# Nanobody design against an mRNA interferase

Target, an mRNA interferase from the Terrabacteria group: MIRRGDIHSVNLDPTRGSEANKRRPAVIVSNNEANATATRLGRGVITVVPVTSNIERIYPFQVLLAAVDTGLDRNSKAQAEQIRSIAVERVGARLGVVPNAIMLEIDEALRLHLGL

Starting nanobody (VHH): QVQLQESGGGLVQPGGSLRLSCSASGSISGILKMGWYRQALGKQRELVANIVINGYTRYIDSVKGRFTISRDNAKNMVYLQMNSLKPEDTAVYFCNALIVTESDPSTAKYYWGQGTQVTVSS

Backbone model:
């Protein structure tokens, strides 16, 4: 099951340019109706925000994901500027969950980055 | 070992102001989030405000417009400016921080202060 706010291992390869690449954690940000349809059909897309453990600098469009809050192995950040659509087949095991309060921060980071 | 120490509590009349301070000391590599919780007599501890490393702040509705949280990263300090205080704000106020220590830079833990009493009464 793939739900908004869950953190899954995702395969981001192959990618181009400066985009995040290789297998890494990502936050599911597509709505649950779309997630359920893609999962049921075994095809379609899931929208994700990639996660990195490089937290030396956290920009306003990025959100802290502490290990203690999420179940991740390391303190990490969600990179809203790296939002992307991936094939549902690229979504792997669930690694953790973003608490609701922190999902609100991700919502604001997306609005900021996307100009909404 | 990390320690949080609050100061600035006291007795104030309704409509008055107080500024709470909290210092974090110890072998700190970084402070990812700092905030204030409060616990009134007979009630559960509740979030008041927090501020994350990127500057994003969050307040509970009952204090919006009256309280302002800020931090000084160089001094490992967080402040809560409390204006237009009401009797309902009476509580013990606790500093809380999510801290990365130098010995374990990949994992953060929550730390709590001992609390400072704020009493708003006529």
């Amino acid at each position: 099951m793939i739900r908004r706010g869950d953190i899954h291992s995702v395969n981001l390869d192959p990618t181009r340019g400066s985009e995040a690449n290789k297998r890494r954690p990502a936050v599911i940000v597509s709505n649950n109706e779309a997630n359920a349809t893609a999962t049921r059909l075994g095809r379609g897309v899931i929208t994700v925000v990639p996660v990195t453990s490089n937290i030396e600098r956290i920009y306003p469009f990025q959100v802290l994901l502490a290990a203690v809050d999420t179940g991740l192995d390391r303190n990490s950040k969600a990179q809203a500027e790296q939002i992307r659509s991936i094939a549902v087949e690229r979504v792997g095991a669930r690694l953790g969950v973003v608490p609701n309060a922190i999902m609100l921060e991700i919502d604001e980071a997306l609005r900021l980055h996307l100009g909404l | 070992q990390v320690q949080l120490q609050e100061s600035g509590g006291g007795l104030v009349q309704p409509g008055g102001s107080l500024r709470l301070s909290c210092s974090a000391s110890g072998s700190i590599s970084g402070i990812l989030k700092m905030g204030w919780y409060r616990q009134a007599l007979g009630k559960q501890r509740e979030l008041v405000a927090n501020i994350v490393i990127n500057g994003y702040t969050r307040y509970i509705d009952s204090v919006k417009g009256r309280f302002t949280i800020s931090r000084d990263n160089a001094k490992n300090m967080v402040y809560l400016q409390m204006n237009s205080l009401k009797p309902e704000d009476t509580a013990v106020y606790f500093c809380n921080a999510l801290i990365v220590t130098e010995s374990d830079p990949s994992t953060a833990k929550y730390y709590w202060g001992q609390g400072t009493q704020v009493t708003v009464s006529s």

The site on the target combined helical residues (A67–D69, A101, I102, E105, E108), strand residues (Q62, L64) and loops (I55, E56, I58–P60, A66, D73–N75). Initially, binder L32 in CDR1 packed against target L64, binder N54 and Y56 in CDR2 against target I58 and E105 respectively, and binder Y110 in CDR3 against target V68 and D69.

All structures and binding effects were computed, and none was measured. Numbering runs sequentially along each chain, without an antibody scheme. Substitutions were made in the binder, each trial building on the baseline, the best design so far.

Trial 1. V52->I lengthened a CDR2 residue that grazed target E105. In comparison to the baseline, predicted affinity was essentially unchanged. The isoleucine rested on target I58, and binder R58 settled against target E105, but these contacts apparently brought no net benefit. Valine was kept.

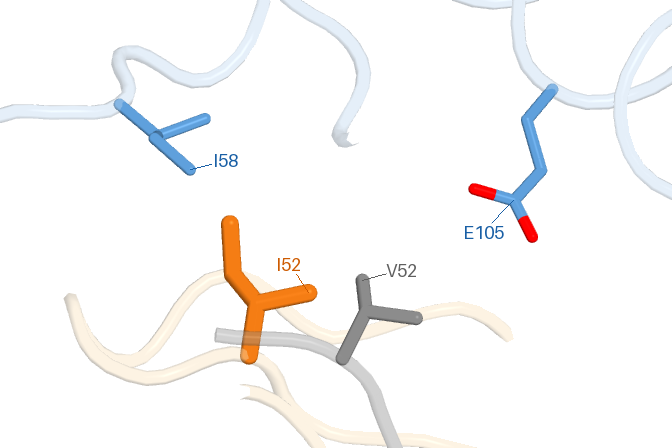
V52->I near target I58 and E105, with the old side chain in gray, the new one in orange and target residues in blue. These views use one predicted model apiece and draw its polar contacts as dashes; the text goes by what most predictions agree on, which may be fewer bonds.

Trial 2. L32->W replaced the CDR1 leucine lying against target L64. The predicted result was a large setback. No reliable binding pose emerged, possibly because the broad indole ring could not fit where the leucine had sat.

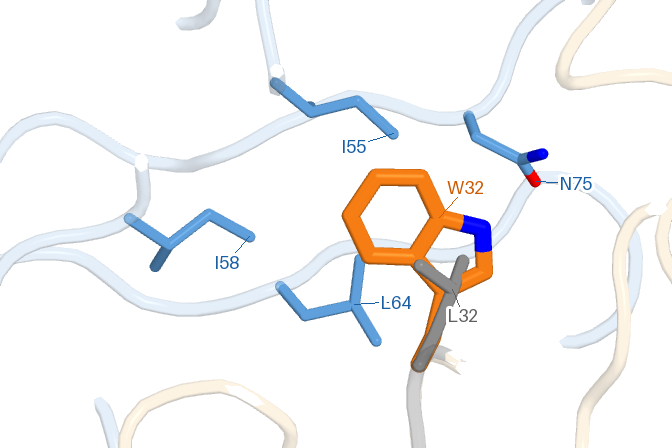
L32->W overlaid on the earlier design's pose, with target I55, I58, L64 and N75.

Trial 3. L32->N made the same leucine polar, while I53->V shortened a CDR2 residue that brushed target I58. Carrying both, the binder was predicted to attach much less firmly. Its position on the target became uncertain. An amide is a poor partner for target L64, which may explain the loss, although the substitutions were not tested separately.

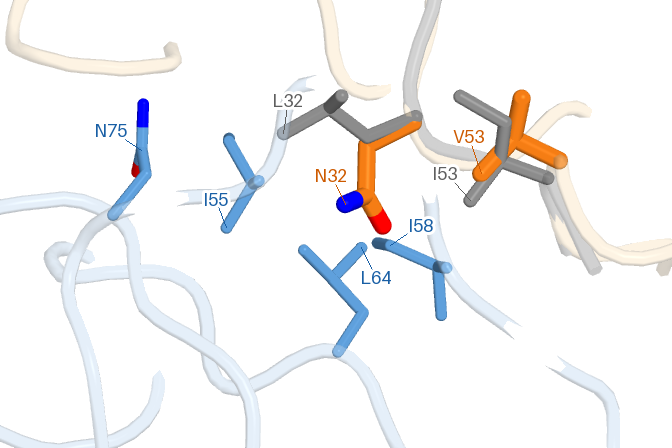
L32->N and I53->V overlaid on the earlier design's pose, with target I55, I58, L64 and N75.

Trial 4. P105->D replaced a CDR3 proline at the edge of target N75. Against the baseline, the variant showed a gain in predicted affinity and became the new baseline. The aspartate made no lasting target contact, though binder V52 now packed against target L64. Removing proline's backbone constraint may have let the binder settle differently, but no direct contact explained the gain.

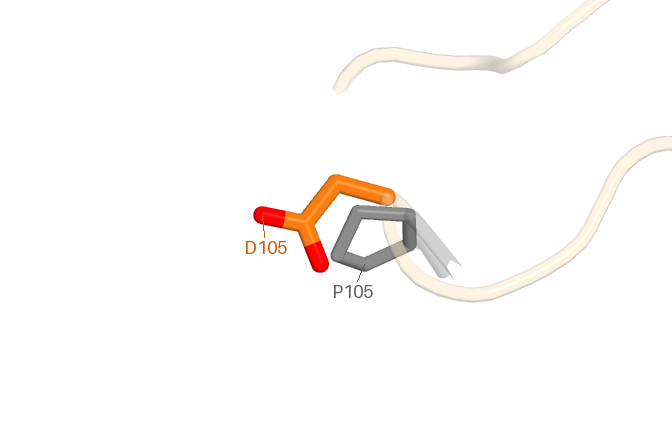
P105->D, with no target residue close enough to be drawn.

Trial 5. T107->Q lengthened a CDR3 residue in light contact with target D73 and N75. In the prediction, this was a setback. The glutamine hydrogen-bonded to the backbone of target D73, and binder L32 reached target N75. These added contacts did not account for the loss, and threonine stayed.

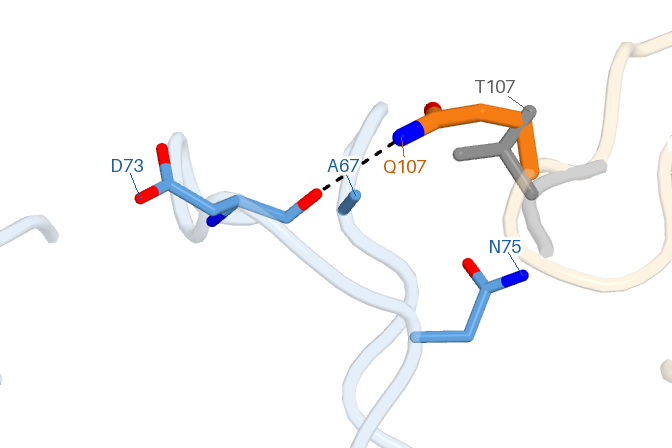
T107->Q beside target A67, D73 and N75.

Trial 6. T107->L put a hydrophobic side chain in place of that threonine, next to target D73 and N75. The binder was expected to attach about as firmly as before. The leucine only skimmed target A67, D73 and N75, probably burying little surface. Binder R58 formed a salt bridge with target E105 without evident benefit, and the baseline stood.

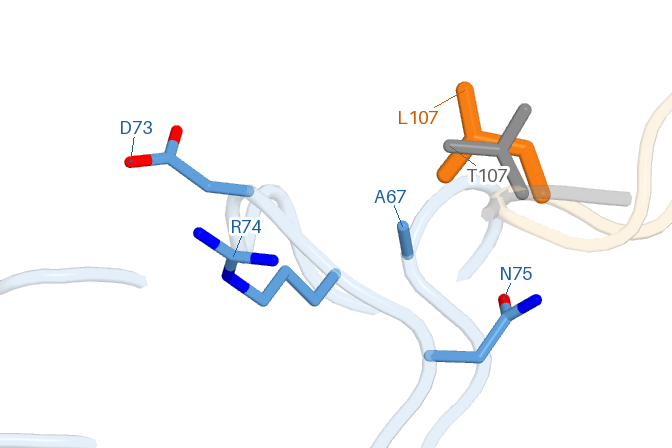
T107->L beside target A67, D73, R74 and N75.

Trial 7. Y110->W changed the CDR3 tyrosine that lay against target V68 and D69 and hydrogen-bonded to the latter. Relative to the baseline, predicted affinity fell sharply. The complex could not be modelled with confidence. Tryptophan is bulkier and lacks the hydroxyl, so it probably could not reproduce tyrosine's combination of fit and hydrogen bonding.

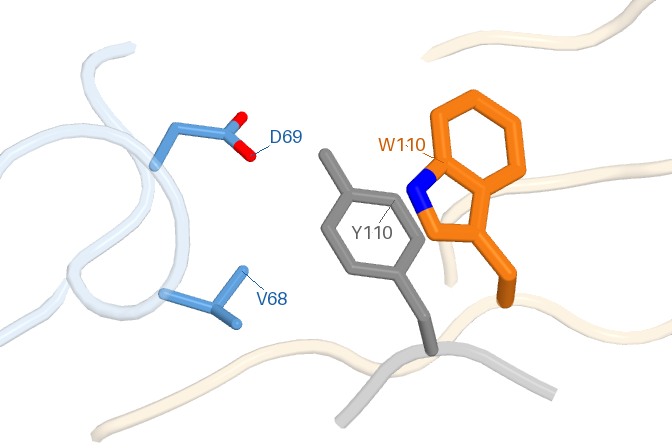
Y110->W beside target V68 and D69.

Trial 8. L32->S placed a small polar residue where leucine met target L64. The computed outcome was a major setback, with no dependable pose. Serine offers little nonpolar surface, and this single substitution suggested that the hydrophobic contact with target L64 was important.

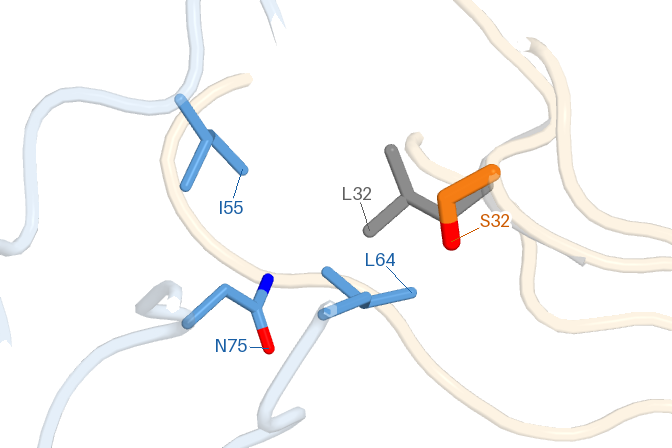
L32->S overlaid on the earlier design's pose, with target I55, L64 and N75.

Trial 9. K33->F replaced the CDR1 lysine that formed a salt bridge with target D69. With phenylalanine, the binder was predicted to hold far less firmly. No convincing pose was found. An uncharged ring cannot pair with a carboxylate, and it may also have suited the space less well than the slender lysine.

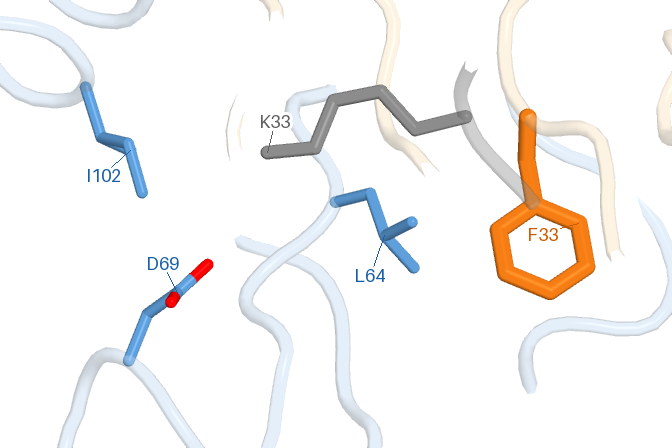
K33->F near target L64, D69 and I102.

Trial 10. K33->R altered the lysine paired with target D69, and T107->P altered the threonine bordering target D73 and N75. Compared with the baseline, the variant lost predicted affinity, and its pose was uncertain. Arginine keeps the charge but changes its geometry, while proline restricts the backbone and removes its NH. Either could have been responsible.

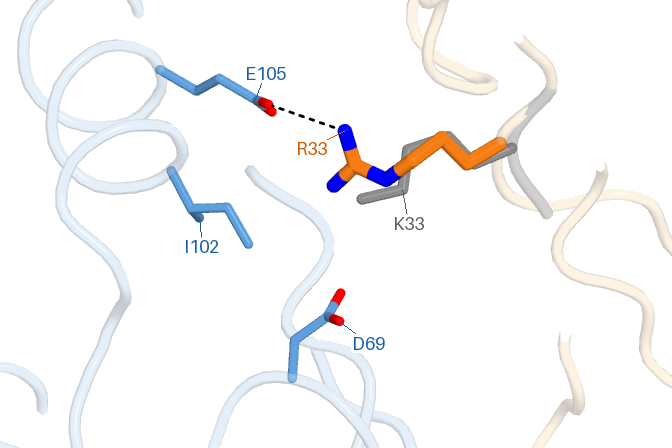
K33->R near target D69, I102 and E105.

Trial 11. G30->R added a side chain at a CDR1 position with no stable target contact, and I53->V trimmed the residue grazing target I58. Together they gave a predicted improvement and became the baseline. The arginine hydrogen-bonded to the backbone of target I55 and E56, while the valine still only brushed target I58. Arginine's reach and hydrogen-bond donors suit a loop's exposed carbonyls, but its contribution was not isolated.

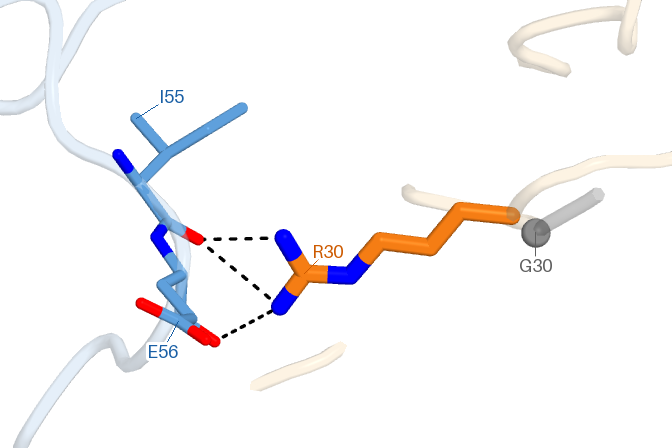
G30->R beside target I55 and E56.

Trial 12. Y56->F and Y110->F removed the hydroxyls from the CDR2 tyrosine resting on target E105 and the CDR3 tyrosine contacting target V68 and D69. The resulting binder was expected to attach much more weakly. It had no well-defined pose. Losing the hydrogen bond to target D69 was a plausible cause, consistent with trial 7, though position 56 could also have contributed.

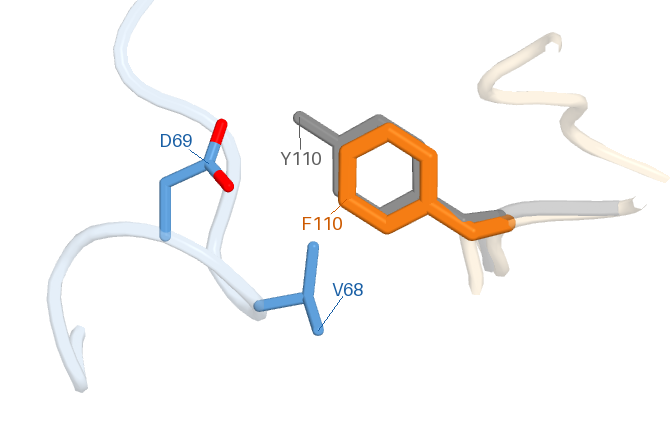
Y110->F overlaid on the earlier design's pose, with target V68 and D69.

Trial 13. R30->D reversed the charge of the residue bonded to the backbone of target I55 and E56, and L32->G removed the side chain now packed against target I55 and L64. Predicted affinity dropped far below the baseline's, and no pose could be trusted. Aspartate cannot donate arginine's hydrogen bonds and might be repelled by target E56, while glycine gives up the hydrophobic packing. Their effects could not be separated.

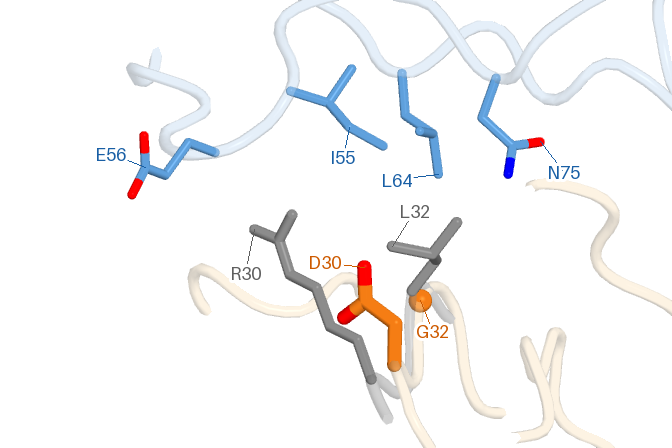
R30->D and L32->G overlaid on the earlier design's pose, with target I55, E56, L64 and N75.

Trial 14. E102->S and A108->S changed a CDR3 glutamate with no persistent target contact and a CDR3 alanine just touching target V68 and N75. The prediction was a large improvement, and the pair entered the baseline. Binder S108 hydrogen-bonded to target N75, while binder S102 made no steady contact. Binder D105 gained packing on target I55 and a backbone hydrogen bond to target N75, and binder S106 met target R74, although binder L32 left target I55. CDR3 seemed to have seated more closely, perhaps helped by the new hydroxyl at 108 or by shedding a negative charge near an acidic site. Neither substitution was tested alone.

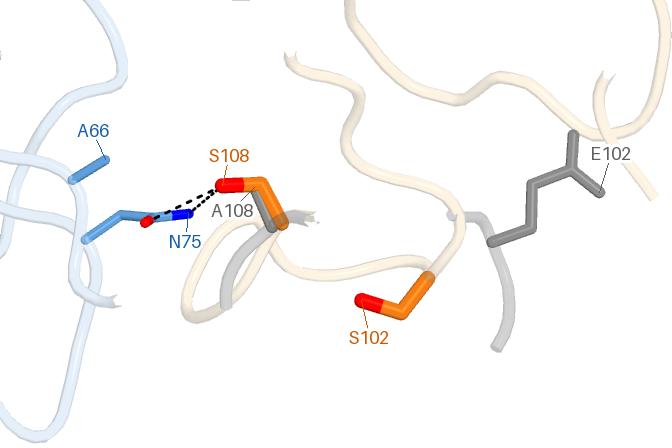
A108->S and E102->S, with target A66 and N75.

Trial 15. L32->F enlarged the residue on target L64, and Y56->T shrank the one lying across target E105 and E108. Carrying these, the binder was predicted to attach less firmly. The phenylalanine packed against target I55, L64 and N75, but the threonine made no sustained contact, and binder V52 lost touch with target L64. Lost packing in CDR2 may have outweighed the ring's added contacts, though either substitution could have been at fault.

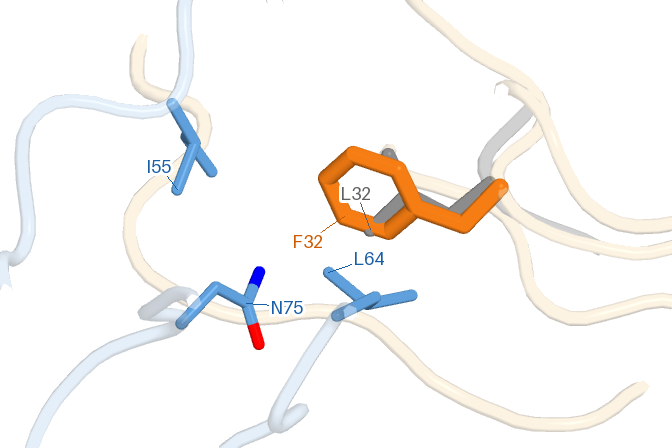
L32->F beside target I55, L64 and N75.

Trial 16. T107->L was tried again, now replacing a threonine whose backbone hydrogen-bonded to target N75. In comparison to the baseline, the binder showed a large loss of predicted affinity. The leucine made no stable contact, binder D105 left target I55, and binder V52 left target L64. Binder N54 traded its hydrogen bond to the backbone of target Q62 for one to the backbone of target I58. Leucine has the same backbone groups as threonine, so the likely cause was a shift of the loop. A substitution tolerated in trial 6 apparently no longer fitted the more closely seated CDR3.

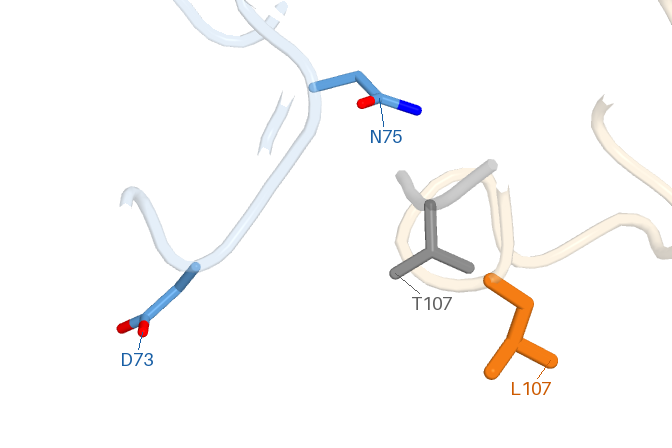
T107->L near target D73 and N75.

The best design came from trial 14 and carried G30->R, I53->V, E102->S, P105->D and A108->S. It was predicted to bind far better than the starting nanobody, with a confidently modelled interface.

Final sequence: QVQLQESGGGLVQPGGSLRLSCSASGSISRILKMGWYRQALGKQRELVANIVVNGYTRYIDSVKGRFTISRDNAKNMVYLQMNSLKPEDTAVYFCNALIVTSSDDSTSKYYWGQGTQVTVSS

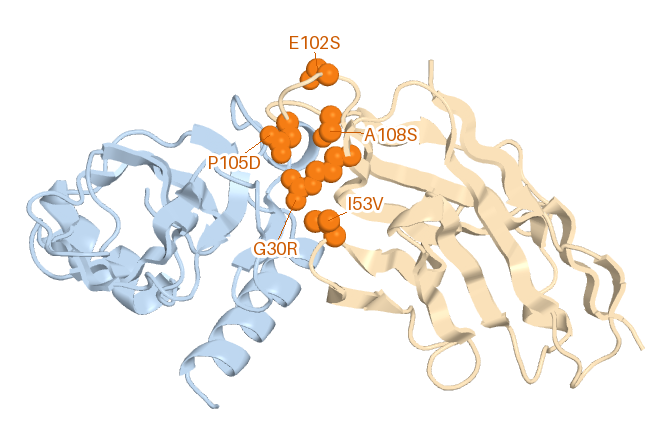
The final complex, with the target in pale blue, the binder in pale orange and side chains that differ from the start as orange spheres.

For this target, the predictions favored a medium-sized hydrophobic side chain against target L64, supplied by binder L32 with support from binder V52. Around target D69, they favored binder K33 for a salt bridge and binder Y110 for a hydrogen bond and for packing that extended to target V68. In the best design, binder R30 reached the backbone of target I55 and E56, binder N54 engaged target I58 and the Q62 backbone, and the ring of binder Y56 covered target E105 and E108. Along target R74 and N75, the predictions favored small polar residues, with binder D105, S106 and T107 hydrogen-bonding to target N75 through their backbones and binder S108 also bonding to it.

The predictions argued against serine or tryptophan at binder position 32, phenylalanine at 33, tryptophan at 110, proline at 105, and longer side chains at 107, especially once CDR3 lay close to the target. Removing both tyrosine hydroxyls at binder positions 56 and 110, or combining aspartate at 30 with glycine at 32, was also strongly disfavored.